Designing an antibody Fv against an Azospirillum helix-turn-helix regulator

A phenylalanine on one of the target's helices offered its ring at the heart of the site, with an arginine and an aspartate close by. The target was a helix-turn-helix transcriptional regulator from Azospirillum, possibly just one domain of it. All structures and effects described here came from computation, not experiment.

Target sequence: MSALTTRLRCRMDFLGLGVDETAVRVGVRYKVFSRYIAGTAKQNLHPDRFIRLCTVLAVTPDQAFGLAPMPGVDSDAPSDPDTCVSERIRASLSVLDASALRLAADLLESVAKGSVVQGVASHEVS

Starting binder: VH: QVQLQQPGSELVRPGASVKLSCKASGYDVTFNAVHWVKQRPGQGLEWIGNIYAFDDKINYNEKFKRKATLTVDTSSNTAYMELSSLTSEDSAVYFCTVLNGEYWGQGTSVTVSS VL: DVVMTQTPLSLPVSLGDQASISCRSSQSVLNSKGDTLLHWYLQKPGQSPKLLIYKVSRRFSGVPDRFSGSGSGTDFTLKISRVEAEDLGVYFCSQGTHTPITFGGGTKLEIK

Predicted complex (target, then binder):
Amino acid sequence: MSALTTRLRCRMDFLGLGVDETAVRVGVRYKVFSRYIAGTAKQNLHPDRFIRLCTVLAVTPDQAFGLAPMPGVDSDAPSDPDTCVSERIRASLSVLDASALRLAADLLESVAKGSVVQGVASHEVS
Amino acid sequence: QVQLQQPGSELVRPGASVKLSCKASGYDVTFNAVHWVKQRPGQGLEWIGNIYAFDDKINYNEKFKRKATLTVDTSSNTAYMELSSLTSEDSAVYFCTVLNGEYWGQGTSVTVSS
Amino acid sequence: DVVMTQTPLSLPVSLGDQASISCRSSQSVLNSKGDTLLHWYLQKPGQSPKLLIYKVSRRFSGVPDRFSGSGSGTDFTLKISRVEAEDLGVYFCSQGTHTPITFGGGTKLEIK
């Protein structure tokens, strides 16, 4: 399941919008939209359908991609459950340029090798 | 960013009607409901109803069904509520709100006075 | 109509105190999707209400973590762990499960 579609489902949940209701408003067949929003679709939505989805959910593409906070999805509370942490990381990386990606890779490799003994605890479930 | 623009005040005579506006920017009134809420001075909040322009669905609180008429003009991105047969009981602040209370207008103060 | 009863009506506090506001519904506000549509709003003087907590316990974006919501069935609570001057105003609960949507009568949080 992609970080993008996870964020969009969380926004739908905040708004109280079901998959079928959303599909109708976006103008996409239920089966196509259901697979997309579940993260199991082989293809993304056509760009004009994606922009319409953002309009239906009253968010910008930047908010959907995680470049800006999405109301009802992003929390200021650091103790929130981290069930989507890996998807949040992947989404953040997807918008970086090559030099920023290299820096992020170096940092993650350093943390993974345990070169900072104290640095991992902040990602545990609270 | 979403904004809901409402006029600040309306002074109206008993028995008349008034049409209150709620102009949205950064939000398309076509795709999600617009709700209207009444607040009398020193009293709580009362839900009047909502309108879903996409589905042409209007839900009224029965208390307001003969008082309020909800419409949307999608071309101007504006929701309207008309209050009819005004009495002093209708003097209140009226809010529009969207997205389950994520955004609220600043409210229109309606004063019904002879 | 679902009656939403808030207590207390007025809650005088000193800055830095903990505050607790109760909201009780006359019937369950659990919907058929398994969501409890119990929300909390703050209305500051001369302003419109602002969403704080939705679905009992979920903080809306930008709401400080000193605000917490809890409860189940018909009995719900909003807590503020350390009251700040910006927290003063009238707090409302609402239920969105049953038509008409209804609000509690409000709780005024004010300085002693």

The binder was an antibody Fv. Its residues are marked HC (heavy chain) or LC (light chain) and numbered sequentially along each chain, not by an antibody scheme. Each step altered the running best, initially the starting design, and was compared with it.

The first step was LC Phe60→Ala, in CDR-L2, where the ring lay against the target's Phe14, Pro71 and Gly72. The way I see it, this was a predicted loss for binding, and it was dropped. The variant could not be placed reliably on the target. A methyl group was probably too small to cover the surface that the ring had spanned between helix and loop.

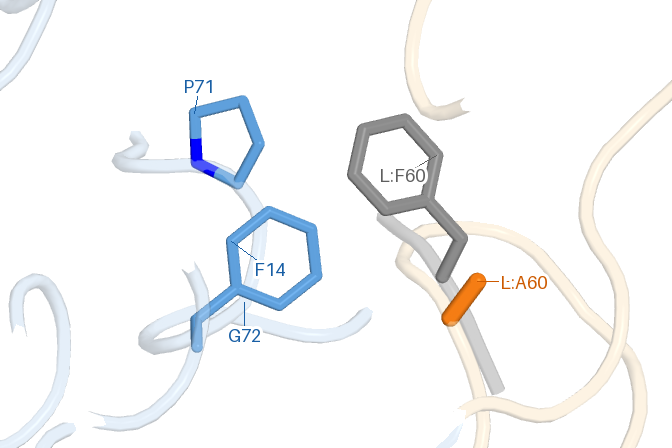
LC Phe60→Ala beside target Phe14, Pro71 and Gly72, with the old side chain gray, the new one orange and target residues blue. The close-ups each come from a single predicted structure, whose polar contacts are dashed; the discussion ignores those that don't recur across predictions.

The next step paired HC Asp55→Tyr in CDR-H2 with HC Glu102→Asp in CDR-H3. Asp55 formed a salt bridge with the target's Arg25, while Glu102 bridged to Arg11 and touched Phe14 and Pro71. With both applied, predicted binding was greatly reduced, and neither was kept. No trustworthy complex emerged. One replacement removed a charge and the other shortened its reach, so either could have been responsible.

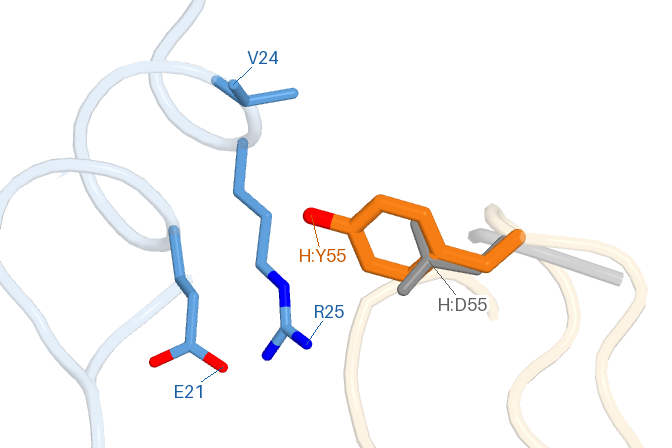
HC Asp55→Tyr near target Glu21, Val24 and Arg25, with the variant laid onto the earlier pose.

Then came HC Asp28→Leu in CDR-H1 and LC Lys33→Ile in CDR-L1. Asp28 rested on the target's Thr55, and Lys33 grazed Gly16, Gly18 and Glu21. Carrying both, the binder was predicted to be far weaker than the running best, which stood. Its placement was uncertain. Trading charged side chains for greasy ones may have been costly at partly exposed positions, but the two effects could not be separated.

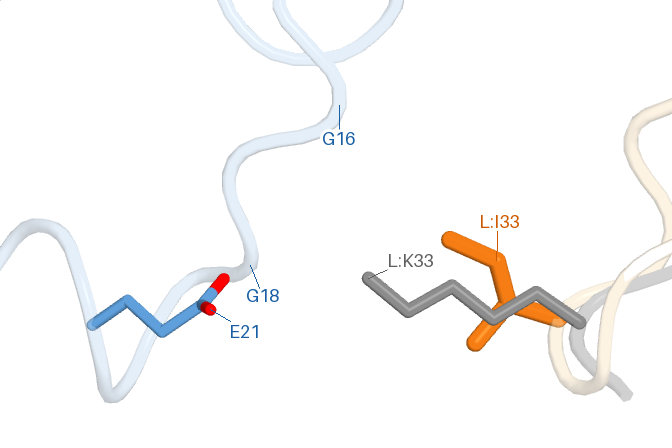
LC Lys33→Ile near target Gly16, Gly18 and Glu21, with the variant laid onto the earlier pose.

HC Val29→Ile lengthened a CDR-H1 side chain that had no steady contact with the target. I read this as a computed gain for binding, and it became the running best. Isoleucine made no lasting contact either, so the interface offered no explanation. The extra carbon may have helped settle the loop that presented HC Tyr27, Phe31 and Asn32.

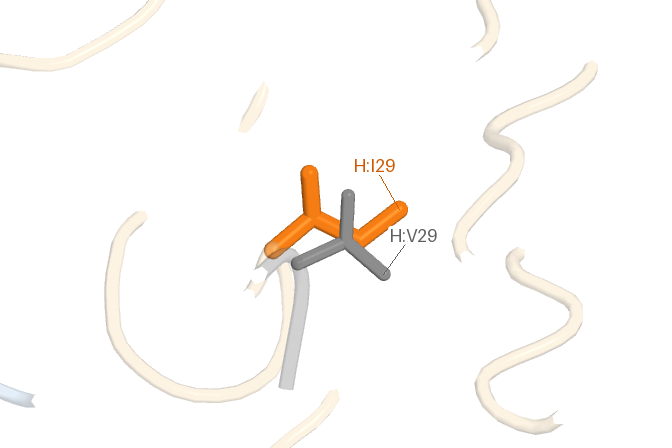
HC Val29→Ile, with no target residue close enough to draw.

LC Thr99→Leu changed a CDR-L3 residue that also lacked a regular target partner. With it applied, predicted binding was roughly maintained, and threonine stayed. Leucine found no partner of its own, so its added hydrophobic surface presumably had nothing on the target to cover.

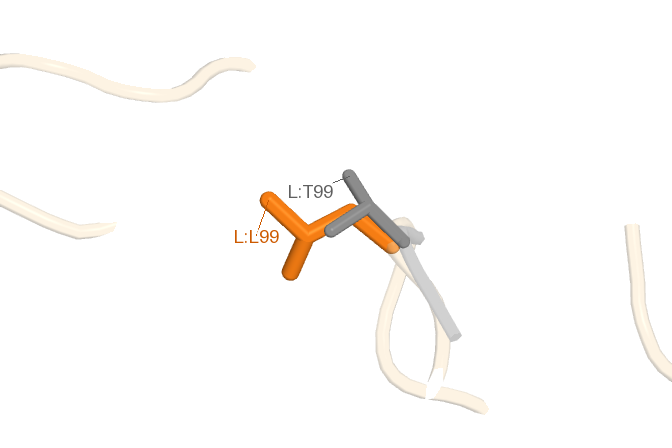
LC Thr99→Leu, with no target residue close enough to draw.

The following step combined HC Phe31→Ile with LC Arg58→Tyr. In CDR-H1, Phe31 lay against the target's Arg52, Thr55 and Val56, and its backbone hydrogen-bonded to Arg25. In CDR-L2, Arg58 formed a salt bridge with Asp13. Carrying this pair, the binder was expected to be much weaker than the running best, and both were discarded. It had no dependable binding position. Losing a broad ring, a charge pair or both could have accounted for that.

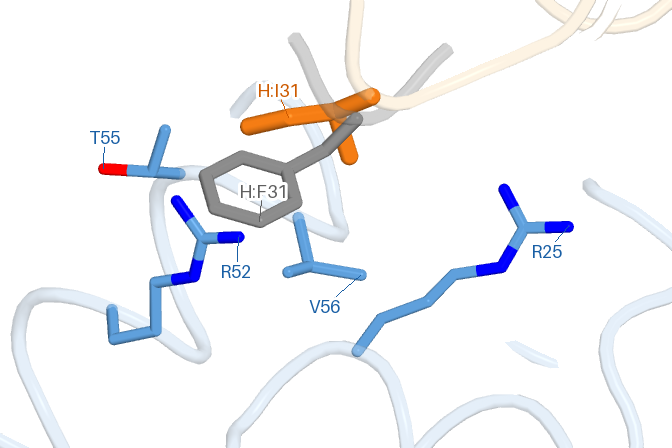
HC Phe31→Ile among target Arg25, Arg52, Thr55 and Val56.

HC Tyr27→Ser and HC Phe54→His were tried together. Tyr27 touched the target's loop residue Ala58, and Phe54, in CDR-H2, leaned on Val24 and Arg25. As I see it, the pair was a large predicted loss for binding, and it was not carried forward. The complex could not be modelled with confidence. Both replacements were smaller and more polar, which plausibly weakened nonpolar packing, though their shares were unknown.

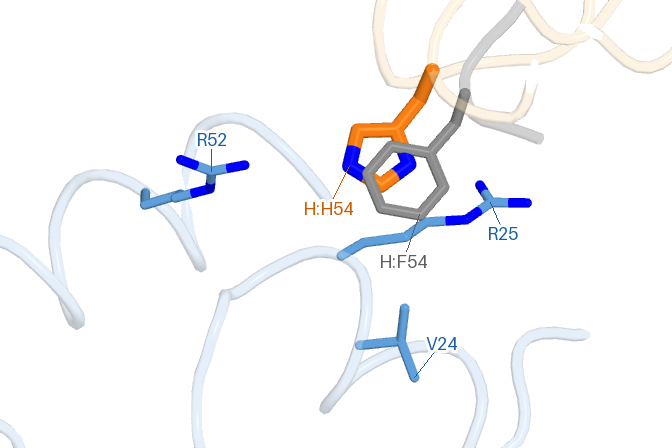
HC Phe54→His near target Val24, Arg25 and Arg52.

HC Phe31→Ile was then paired with LC Lys33→Ile. Phe31 again met the target's Arg25, Arg52, Thr55 and Val56, while Lys33 only brushed Gly16. With these applied, computed binding fell sharply, and the running best was unchanged. Again no reliable pose was found. The extensive contacts of Phe31 made it the likelier cause, but neither replacement was ever tested alone.

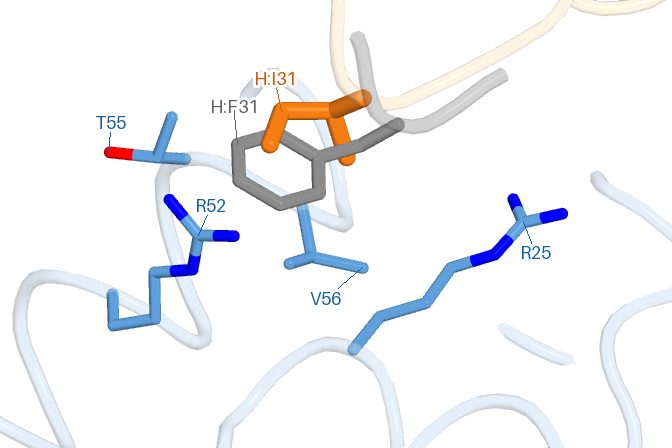
HC Phe31→Ile, from its pairing with LC Lys33→Ile, beside target Arg25, Arg52, Thr55 and Val56.

LC Lys55→Trp replaced a CDR-L2 residue that held the target's Asp13 through both a salt bridge and a hydrogen bond to its backbone. Carrying tryptophan, the binder was predicted to be weaker than the running best, so lysine remained.

The new ring lay against Asp13 and Phe14, and the pose shifted. HC Asn100 gained packing against Phe14, and LC Asp35 moved away from the like charge of Asp13. However, LC Arg58 lost its bridge to Asp13, and LC Ser61 lost a hydrogen bond to the Gly72 backbone. The added packing apparently could not repay the lost polar bonds.

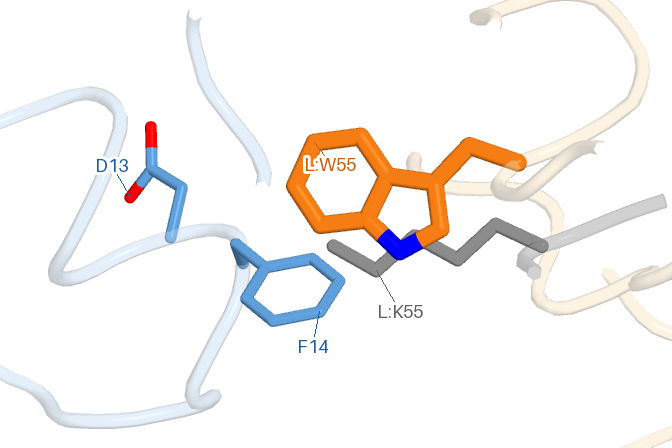
LC Lys55→Trp beside target Asp13 and Phe14.

LC Arg58→Lys and LC Arg59→Ser altered neighbors in CDR-L2. Arg58 bridged to the target's Asp13, and Arg59 lay against Asp80. To my eye, this was a loss for modelled binding, and both arginines were retained. Lysine preserved the salt bridge, whereas serine hardly reached Asp80. Less contact and less positive charge beside an acidic stretch may have mattered, although lysine could also have been a poorer partner for Asp13.

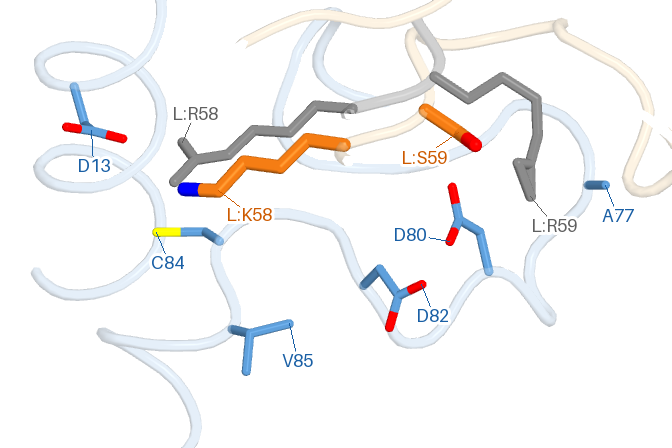
LC Arg58→Lys and Arg59→Ser with target Asp13, Ala77, Asp80, Asp82, Cys84 and Val85.

HC Tyr27→Val, made alone, removed the ring that rested on the target's Ala58. With it applied, predicted binding was reduced, and tyrosine was kept. Valine only skimmed Ala58. HC Asn32 also lost its hydrogen bond to the Val56 backbone, although the LC Gly62 backbone gained one to Asp76. The position seemed to need a large side chain, which would also fit the earlier paired step with serine.

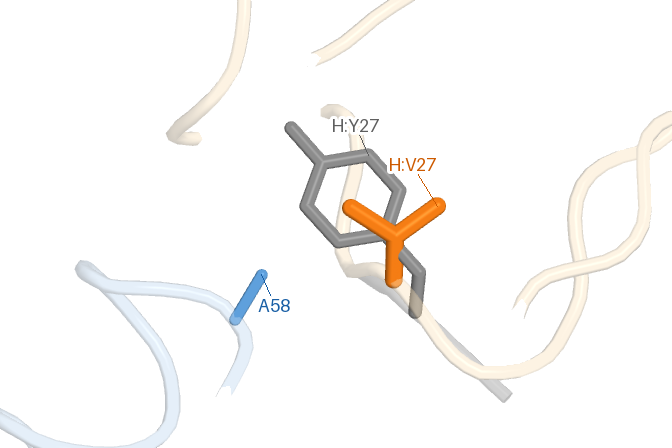
HC Tyr27→Val beside target Ala58, with the old binder laid onto the new pose.

LC Gly96→Lys added a long, charged side chain in CDR-L3, where glycine had no consistent target contact. Carrying it, the binder was predicted to be stronger than the running best and took its place. Lysine had no steady target partner either, so the contacts did not explain the result. An effect on loop shape or overall charge was possible.

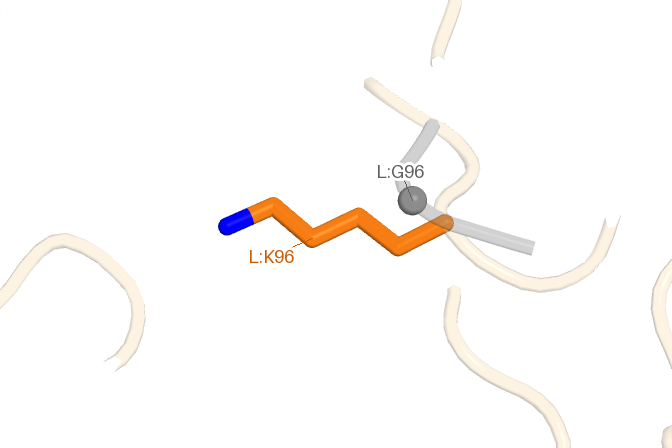
LC Gly96→Lys, with no target residue close enough to draw.

HC Tyr52→Asp and HC Ala53→Pro came together in CDR-H2. Tyr52 made only glancing contact with the target's Arg25, and Ala53 had no stable partner. The way I see it, this was a large predicted gain for binding, and both entered the running best. Asp52 formed a salt bridge with Arg25, while Pro53 still made no steady contact. The carboxylate plausibly suited the arginine better, and proline may have stiffened the loop, but neither could be credited alone.

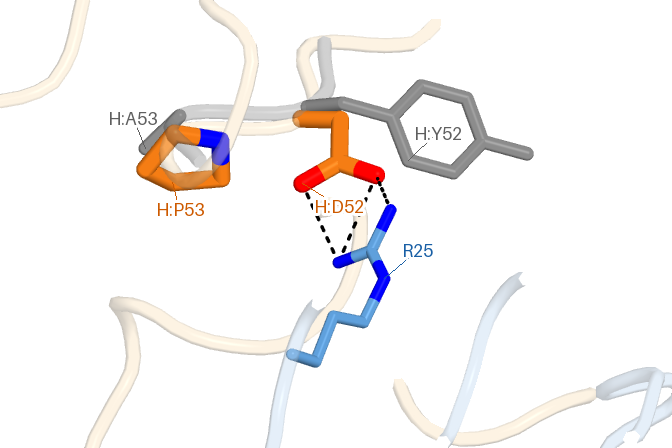
HC Tyr52→Asp and Ala53→Pro beside target Arg25.

HC Asn32→Val replaced a CDR-H1 amide that hydrogen-bonded to the backbone of the target's Val56. With valine in place, expected binding was reduced, and the replacement was dropped. Valine made no persistent contact. Its side chain could not donate a hydrogen bond, and it evidently found no packing to compensate.

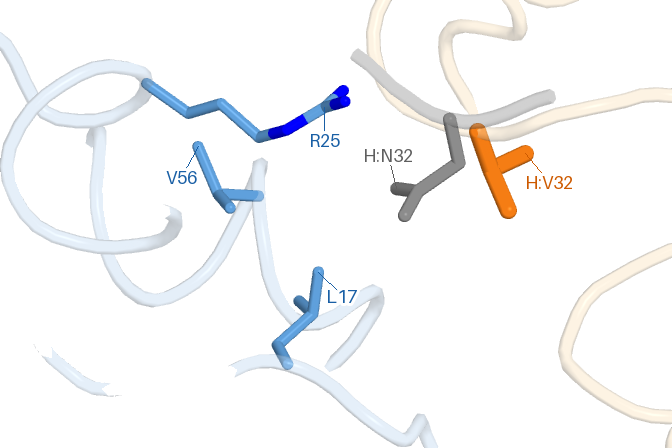
HC Asn32→Val near target Leu17, Arg25 and Val56.

HC Phe54→Tyr added a hydroxyl to the ring that lay against the target's Val24 and Arg25. Carrying it, the binder was computed to be weaker than the running best, so phenylalanine stayed. Tyrosine still touched Arg25 but exchanged its packing against Val24 for a hydrogen bond to that residue's backbone. Nonpolar contact seemed worth more here than the new bond, consistent with the earlier paired step involving histidine.

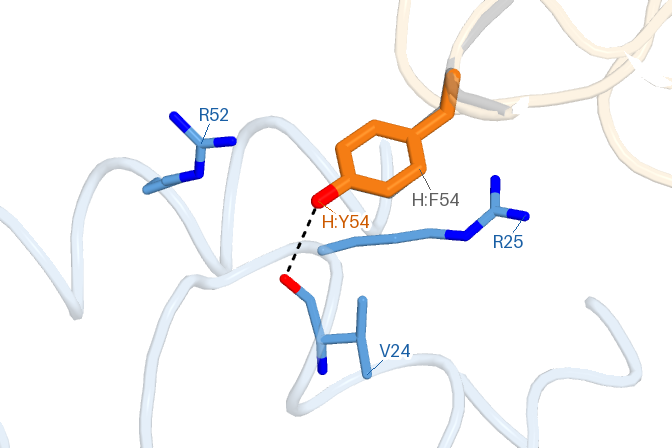
HC Phe54→Tyr near target Val24, Arg25 and Arg52.

LC Asp35→Asn neutralized a CDR-L1 carboxylate that sat near the like charge of the target's Asp13. I count this as a non-event for predicted binding, and aspartate was retained. The pose shifted, and asparagine hydrogen-bonded to Glu124, near the end of the target chain. The apparent repulsion may have cost little, or the shift may have offset any relief.

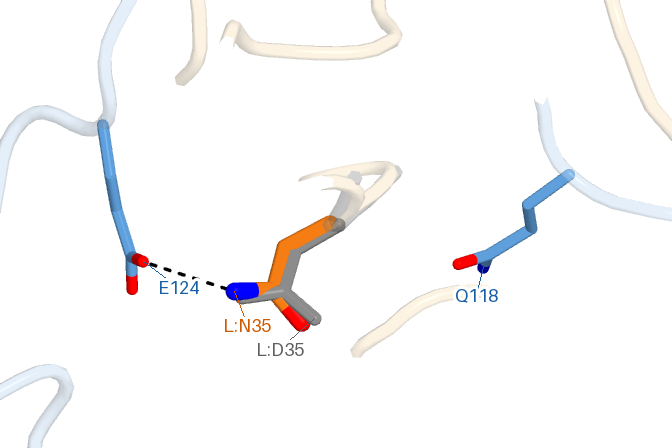
LC Asp35→Asn near target Gln118 and Glu124, with the old binder laid onto the new pose.

The best design overall carried HC Val29→Ile, HC Tyr52→Asp, HC Ala53→Pro and LC Gly96→Lys. It was predicted to bind far better than the starting design, and its interface was modelled with confidence.

Final binder: VH: QVQLQQPGSELVRPGASVKLSCKASGYDITFNAVHWVKQRPGQGLEWIGNIDPFDDKINYNEKFKRKATLTVDTSSNTAYMELSSLTSEDSAVYFCTVLNGEYWGQGTSVTVSS VL: DVVMTQTPLSLPVSLGDQASISCRSSQSVLNSKGDTLLHWYLQKPGQSPKLLIYKVSRRFSGVPDRFSGSGSGTDFTLKISRVEAEDLGVYFCSQKTHTPITFGGGTKLEIK

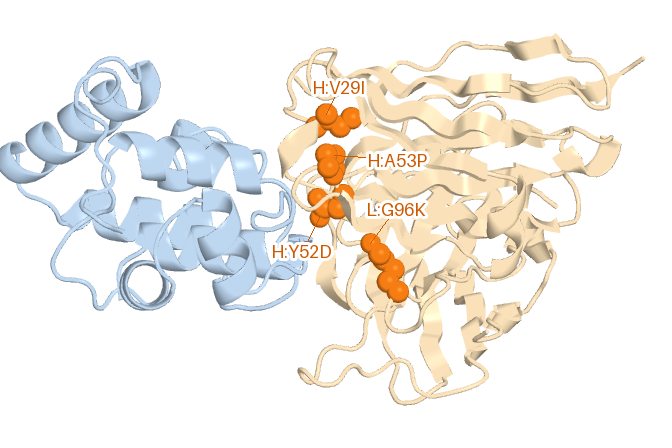
The whole final complex, with the target pale blue, the binder pale orange and side chains that differ from the start as orange spheres.

The predictions favored a binder that enclosed the target's Phe14 and met the nearby charges with opposite ones. An aromatic ring at LC 60 covered Phe14, Pro71 and Gly72, alongside LC Leu51 and Tyr54. LC Lys55 and Arg58 supplied positive charge for Asp13, and HC Glu102 reached Arg11. The target's Arg25 was best served by a design with Asp52 and Pro53 in the HC, where Asp52 had taken over the salt bridge from Asp55.

Around the target's Val24 and Thr55 to Ala58, the predictions favored a plain phenyl ring at HC 54, a large ring at HC 27 and a hydrogen-bonding amide at HC 32. HC Phe31 also looked worth preserving, though it was only changed in pairs. Away from direct contact, HC Ile29 and LC Lys96 helped for reasons that remained unclear. The changes to avoid, by these predictions, were shrinking the contacting rings, making HC 54 more polar, and exchanging a well-placed salt bridge or hydrogen bond for hydrophobic bulk.